Substitutions in a minibinder against ribonuclease P protein

The target was the ribonuclease P protein component from Bacillota.

Target sequence: MVKRSDALRRKKEFRYTYRAGKSCGGKLLSLVFAKNRGSSVKIGFSVSKKIGNAVVRNRVKRRMREAVTPMIPAIKGGMNLIFIARDAIVEAPFLEIRESMLSQLRRAELLRAEEPV

Starting binder sequence: QFSPEFERFLRREARRYSTNPEVIEGMVAFMKNMIRSEGLGSNSAAMYRFARENMAEVGAIMIDLFAGDEDDQ

In silico complex, binder last:
Amino acid sequence: MVKRSDALRRKKEFRYTYRAGKSCGGKLLSLVFAKNRGSSVKIGFSVSKKIGNAVVRNRVKRRMREAVTPMIPAIKGGMNLIFIARDAIVEAPFLEIRESMLSQLRRAELLRAEEPV
Amino acid sequence: QFSPEFERFLRREARRYSTNPEVIEGMVAFMKNMIRSEGLGSNSAAMYRFARENMAEVGAIMIDLFAGDEDDQ
């Protein structure tokens, strides 16, 4: 679960991010990202009514949240992120959602440098 | 940046989906950011095509953001 401090919650935060942000497209989902004034990452999800009924939209949002949650420690701070569901996500395997998010985070240069283990 | 002519075109397209000025300006701003991110600024035909093809989706997003109470998700 995305922590409360890591969540975009207010519609004005979403509006700011869309207005100020850059985007990184994808087949299953798109990523919009913008700098914020703090040091933390804030993550939101956009699942429009064209995706499906309320049951479908809630499921899609849950799967997106579950996919990104383990990635949060690796994401650069000071950023607002919005993941936007596209039609193809509805029937997509969870692994493909995860890989799409990772691909977009890498292309947007939003991942911290990996530490040797 | 974008020409005044292109900005007027974006507003015309956005008005097909909403009469709310806040929604319209949000759609225009988001569309401009997507076009910049796609690197289309040197190809006018590509910019107009991209806007036409994507304005409905951008509209659905912006209408929802101004439609009611803040989402708790």

All structures and binding effects described here were computed, not measured.

Round 1. Changing binder serine 37 to tyrosine was expected to reduce affinity sharply. In helix 2, Ser37 had rested against target Ser23 and hydrogen-bonded to its backbone. The variant could not be placed reliably, perhaps because a ring was too large for this close approach to a strand.

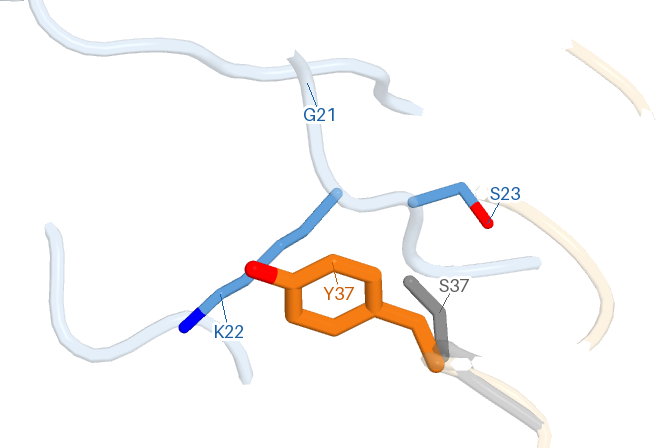
Serine 37 to tyrosine, overlaid on the earlier pose near target Gly21, Lys22 and Ser23, with the old side chain gray, the new one orange and target residues blue. Dashes in these pictures mark polar contacts in a single prediction; the text goes by what most predictions agree on, which may be fewer bonds.

Round 2. Isoleucine 63 to glutamate, in helix 3, was expected to enhance affinity and entered the baseline. Neither side chain touched the target consistently, but binder Glu70 gained a salt bridge to target Arg15 and a hydrogen bond to the Lys12 backbone. Added negative charge may have suited this basic target.

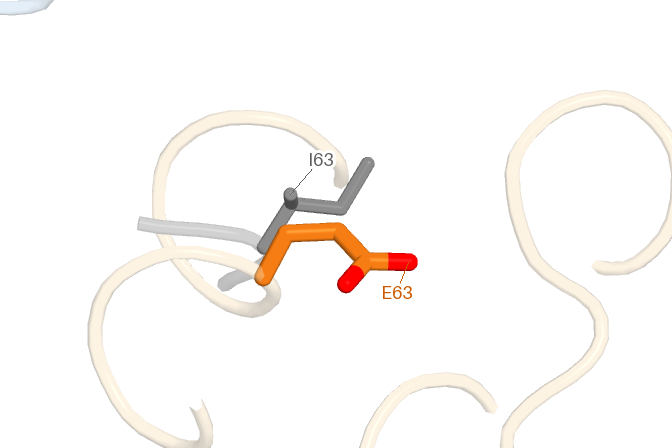
Isoleucine 63 to glutamate, with no target residue near enough to draw.

Round 3. Methionine 62 to isoleucine, together with aspartate 71 to leucine, was expected to reduce affinity greatly. Met62 in helix 3 had packed against target Tyr18, while Asp71 in the tail had only grazed target Arg9 and Lys11. No dependable pose emerged, and the two effects could not be separated.

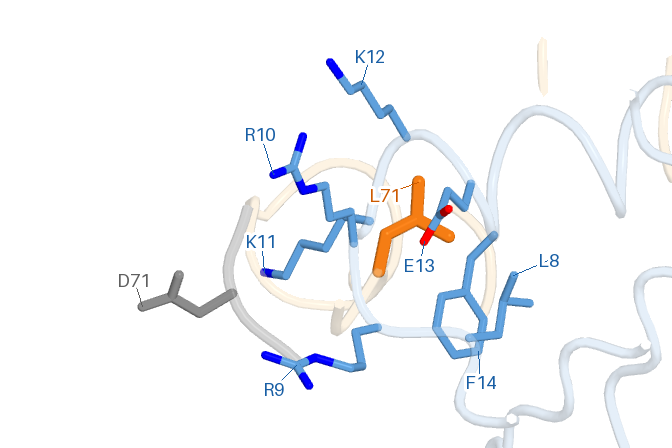
Aspartate 71 to leucine, overlaid on the earlier pose beside target Leu8 through Phe14.

Round 4. With glycine 59 changed to valine, a large drop in affinity was expected. Neither residue made steady target contact. Binder Glu57 gained a salt bridge to target Arg86, but Leu65 lost its packing on target Lys11, and Glu70 its hydrogen bonds to the target's Lys11 and Lys12 backbone. Branched valine may have unsettled helix 3.

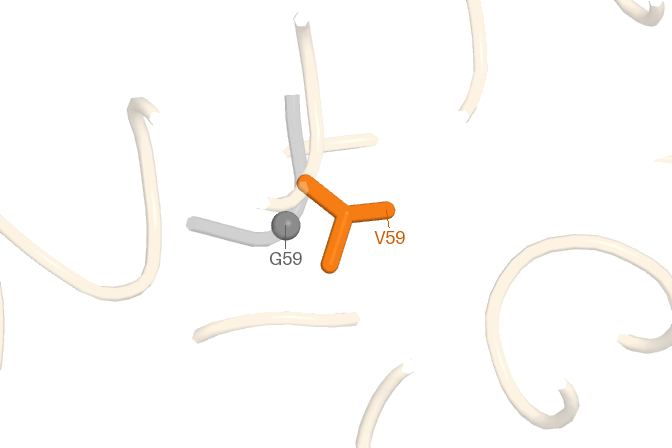
Glycine 59 to valine, with no target residue within drawing range.

Round 5. Aspartate 69 to asparagine, in the tail, was expected to reduce affinity. The backbone hydrogen bond from this position to target Lys11 disappeared, as did hydrogen bonds from binder Asp64, Leu65 and Glu70 to target Lys11 or Arg15. The charge may have helped keep the tail near these basic residues.

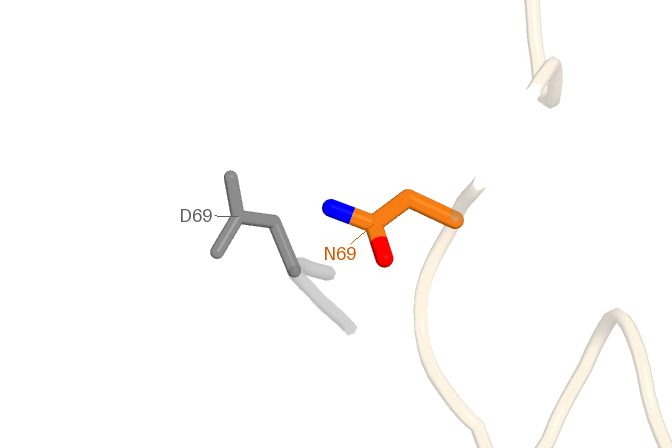
Aspartate 69 to asparagine, with the old binder overlaid on the new pose and no target residue nearby.

Round 6. Pairing methionine 34 to lysine with phenylalanine 66 to glutamine was expected to reduce affinity severely. Met34 in helix 2 had only brushed target Ser23, whereas Phe66 in helix 3 had lain against target Arg15. The variant's placement was uncertain. Losing the ring or introducing a positive charge could each have contributed.

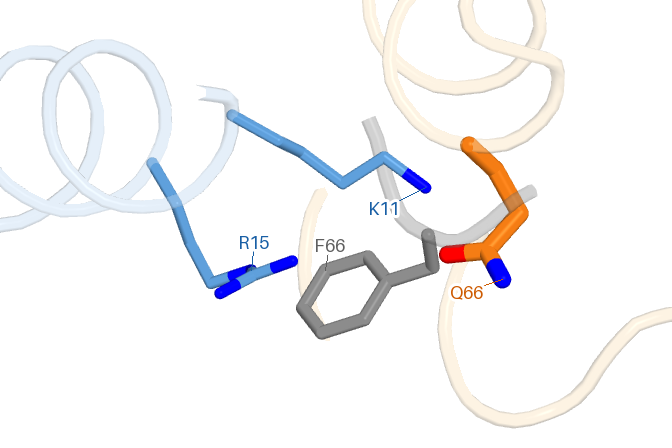
Phenylalanine 66 to glutamine, near target Lys11 and Arg15.

Round 7. A steep loss of affinity was expected from serine 37 to histidine combined with glutamate 57 to glutamine. Ser37 had bonded to target Ser23, and Glu57 in helix 3 had packed against target Lys50. As in round 1, a ring at position 37 came with no trustworthy pose, although the lost charge might also have mattered.

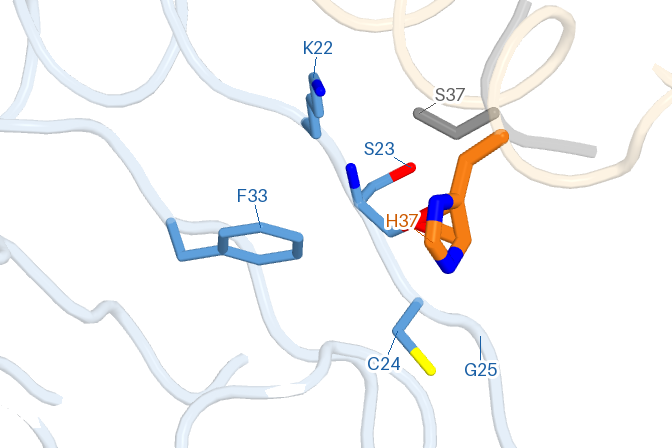
Serine 37 to histidine, near target Lys22, Ser23, Cys24, Gly25 and Phe33.

Round 8. Leucine 65 to tryptophan was expected to reduce affinity substantially. From helix 3, Leu65 had nestled among target Lys11, Phe14, Arg15 and Tyr18, with its backbone hydrogen-bonded to Arg15. The variant found no convincing pose, suggesting that the indole was too big for this site.

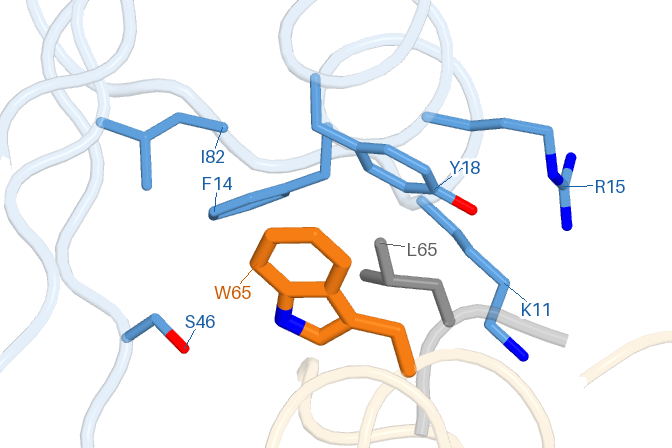
Leucine 65 to tryptophan, among target Lys11, Phe14, Arg15, Tyr18, Ser46 and Ile82.

Round 9. Glycine 26 to methionine, with aspartate 71 to leucine, was expected to enhance affinity, and both joined the baseline. Where glycine had made no lasting contact, Met26 reached from helix 2 to target Arg15 and Arg19, whose long stems can accept nonpolar packing. Leu71 had no steady partner. Binder Glu57 gained a salt bridge to target Arg86, while hydrogen bonding around target Lys11, Lys12 and Arg15 rearranged, with some lost. Met26 was a plausible contributor but was not tested alone.

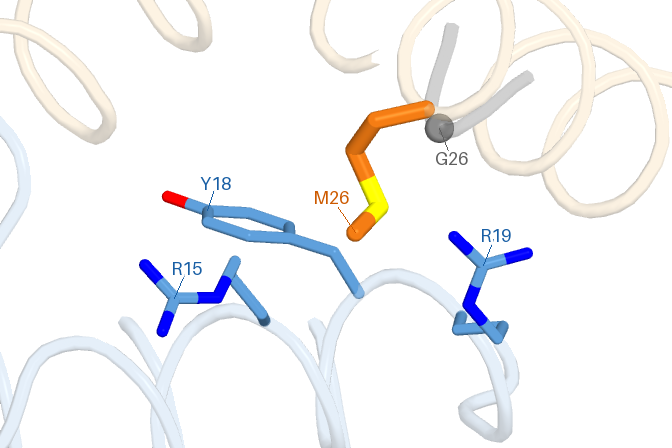
Glycine 26 to methionine, beside target Arg15, Tyr18 and Arg19.

Round 10. Replacing phenylalanine 30 with leucine was expected to reduce affinity heavily. The ring in helix 2 had spanned target Tyr18, Val32 and Ile84, but leucine reached only Tyr18. Gains elsewhere, including a salt bridge from binder Asp69 to target Lys49, apparently could not offset the poorer coverage of this hydrophobic patch.

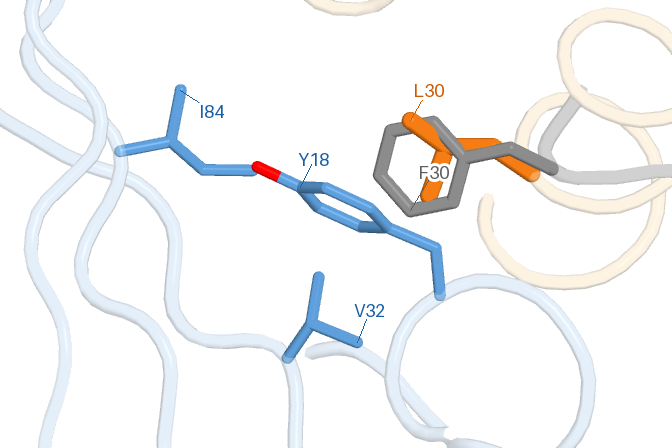
Phenylalanine 30 to leucine, facing target Tyr18, Val32 and Ile84.

Round 11. Phenylalanine 30 to methionine plus asparagine 33 to glutamine was expected to reduce affinity by a wide margin. Like leucine, Met30 kept only target Tyr18. Asn33, also in helix 2, had hydrogen-bonded to the backbone of target Tyr18, Arg19 and Gly21, whereas the longer glutamine merely skimmed the area. Either loss could have been responsible.

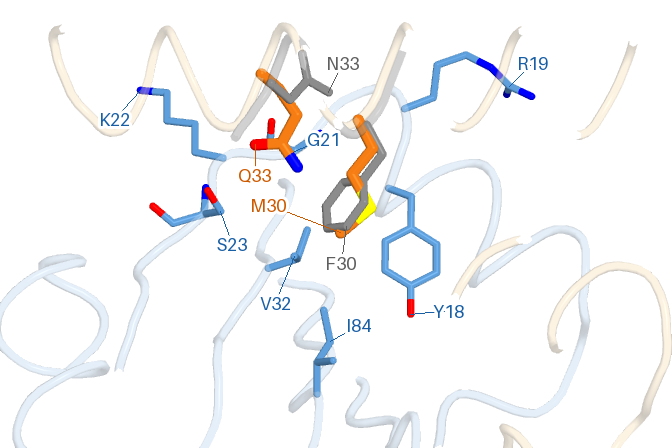
Phenylalanine 30 to methionine and asparagine 33 to glutamine, near target Tyr18, Arg19, Gly21, Val32 and Ile84.

Round 12. For alanine 29 to tryptophan, in helix 2, the expectation was much lower affinity. Alanine had lightly touched target Arg19. Tryptophan packed against target Tyr18 and Val32, and the pose shifted: binder Phe30 left Tyr18, Met26 left both its arginines, and Glu57 approached the like-charged target Asp87. The indole seemed to displace better contacts.

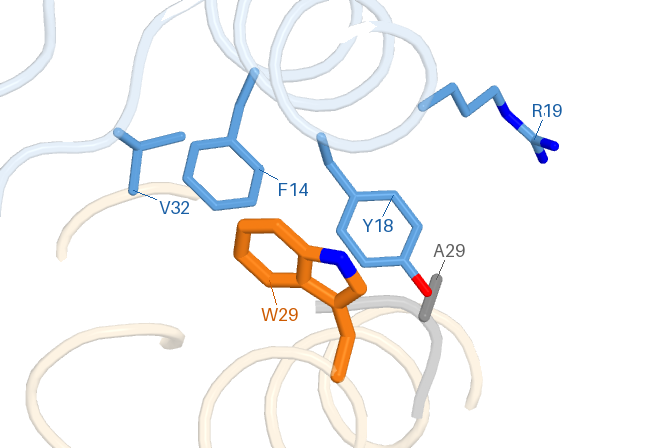
Alanine 29 to tryptophan, near target Phe14, Tyr18, Arg19 and Val32.

Round 13. Glutamate 70 to phenylalanine was expected to enhance affinity and was carried into the baseline. By then Glu70, in the tail, had no stable target contact. Phe70 packed against target Lys11 and Phe14, probably a good match of a ring to a lysine stem and another ring, although the backbone of binder Leu65 lost its hydrogen bond to Lys11.

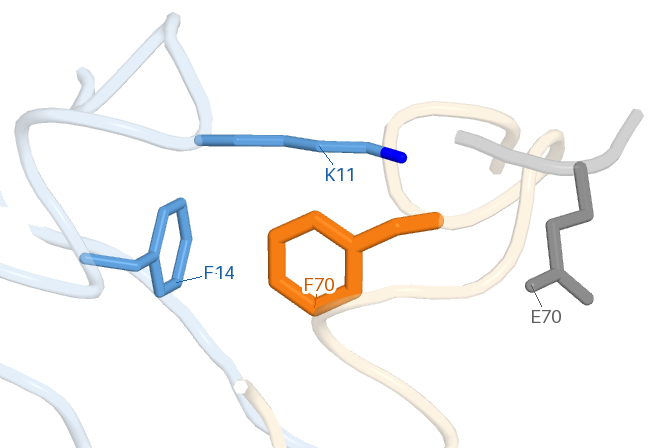
Glutamate 70 to phenylalanine beside target Lys11 and Phe14, with the old binder overlaid on the new pose.

Round 14. Isoleucine 61 to valine, in helix 3, was expected to leave affinity essentially unchanged, and the baseline kept isoleucine. Valine retained target Tyr18 but lost Ile84, suggesting that this position's contact with Ile84 was dispensable.

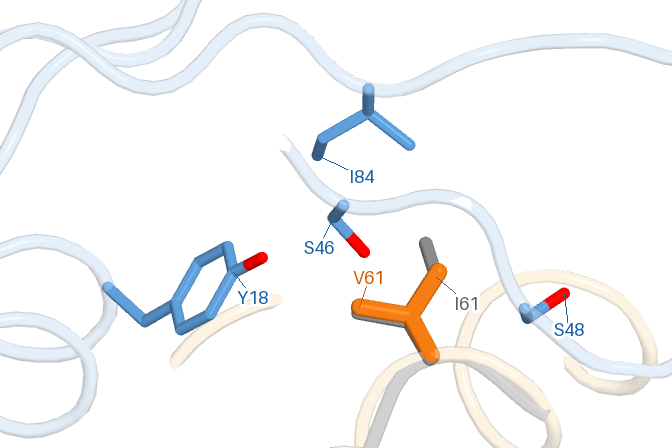
Isoleucine 61 to valine, near target Tyr18, Ser46, Ser48 and Ile84.

Round 15. Asparagine 33 to glutamate was expected to reduce affinity markedly. Glu33 exchanged the hydrogen bonds to target Tyr18, Arg19 and Gly21 for packing on Lys22 and Ser23 and a bond to the Ser23 backbone, while binder Ser37 lost its packing there. Asparagine's short reach and ability to donate hydrogen bonds probably suited the backbone at the end of the target helix.

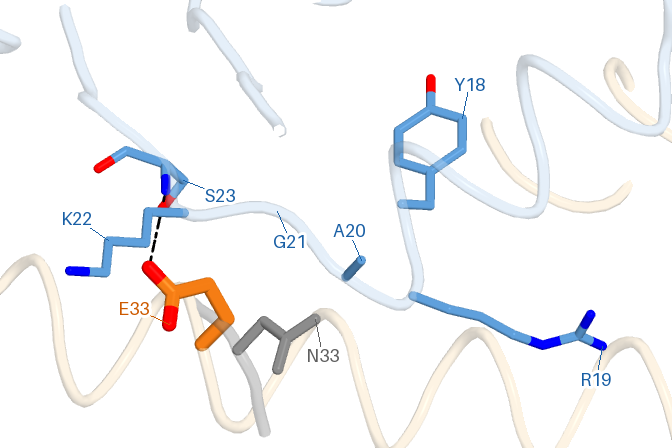
Asparagine 33 to glutamate, alongside target Tyr18 through Ser23.

Round 16. Lower affinity was expected when the terminal glutamine 73 became glutamate. Faint contacts with target Lys61 and Arg65 vanished. Binder Ala67 lost its backbone hydrogen bond to target Lys11, while Asp64 gained a bond to the target's Lys49 backbone. These contacts did not clearly explain why extra negative charge was unfavorable here.

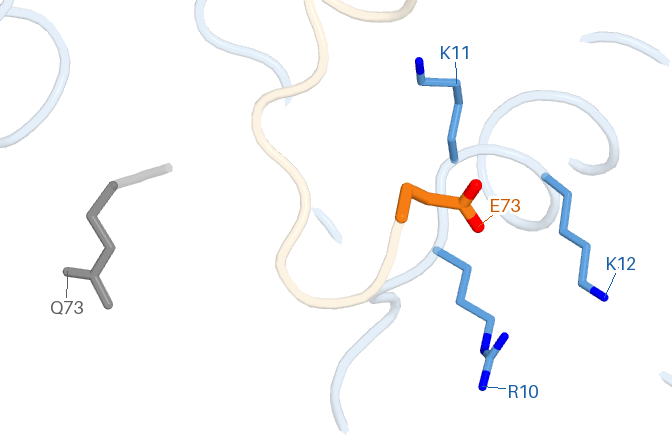
Glutamine 73 to glutamate near target Arg10, Lys11 and Lys12, with the old binder overlaid on the new pose.

Round 17. Asparagine 33 to histidine, alongside leucine 65 to methionine, was expected to reduce affinity drastically. Asn33 had supplied its hydrogen bonds to the target backbone, and Leu65 had packed against target Phe14, Arg15 and Tyr18. With both replaced, no reliable pose remained, and neither substitution could be singled out.

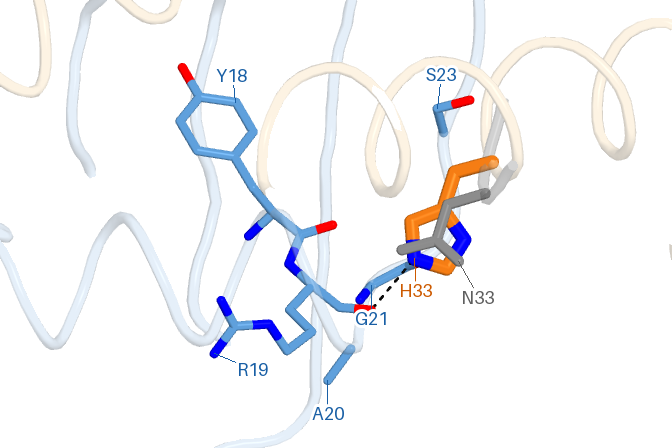
Asparagine 33 to histidine, near target Tyr18, Arg19, Ala20, Gly21 and Ser23.

The best design was the baseline from round 13, carrying Met26, Glu63, Phe70 and Leu71. It was expected to bind far more strongly than the starting design, and its interface was predicted with confidence.

Final binder sequence: QFSPEFERFLRREARRYSTNPEVIEMMVAFMKNMIRSEGLGSNSAAMYRFARENMAEVGAIMEDLFAGDFLDQ

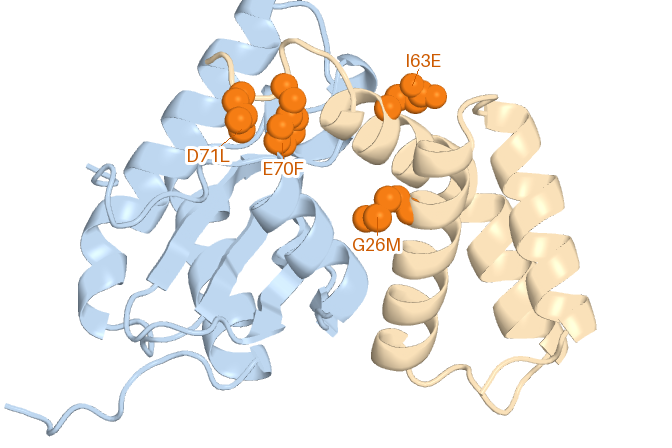
The final complex, with the target pale blue, the binder pale orange and side chains that differ from the start as orange spheres.

Overall, the predictions favored a hydrophobic center around target Tyr18: binder Phe30 extending to Val32 and Ile84, Met62 and isoleucine or valine at 61 beside it, and Leu65 fitting against Phe14 and Arg15. They favored short polar side chains, Asn33 and Ser37, for bonding to the target backbone. At the rim, binder Met26, Phe66, Phe70 and Leu71 laid nonpolar surface against the target's arginines, Lys11 and Phe14, while Glu57 paired with target Arg86. Negative charge was favored at binder positions 63 and 69, but not at 33, 70 or 73. The predictions argued against bulky rings at 29, 37 and 65, valine at 59, and trading away the ring at 30 or the asparagine at 33.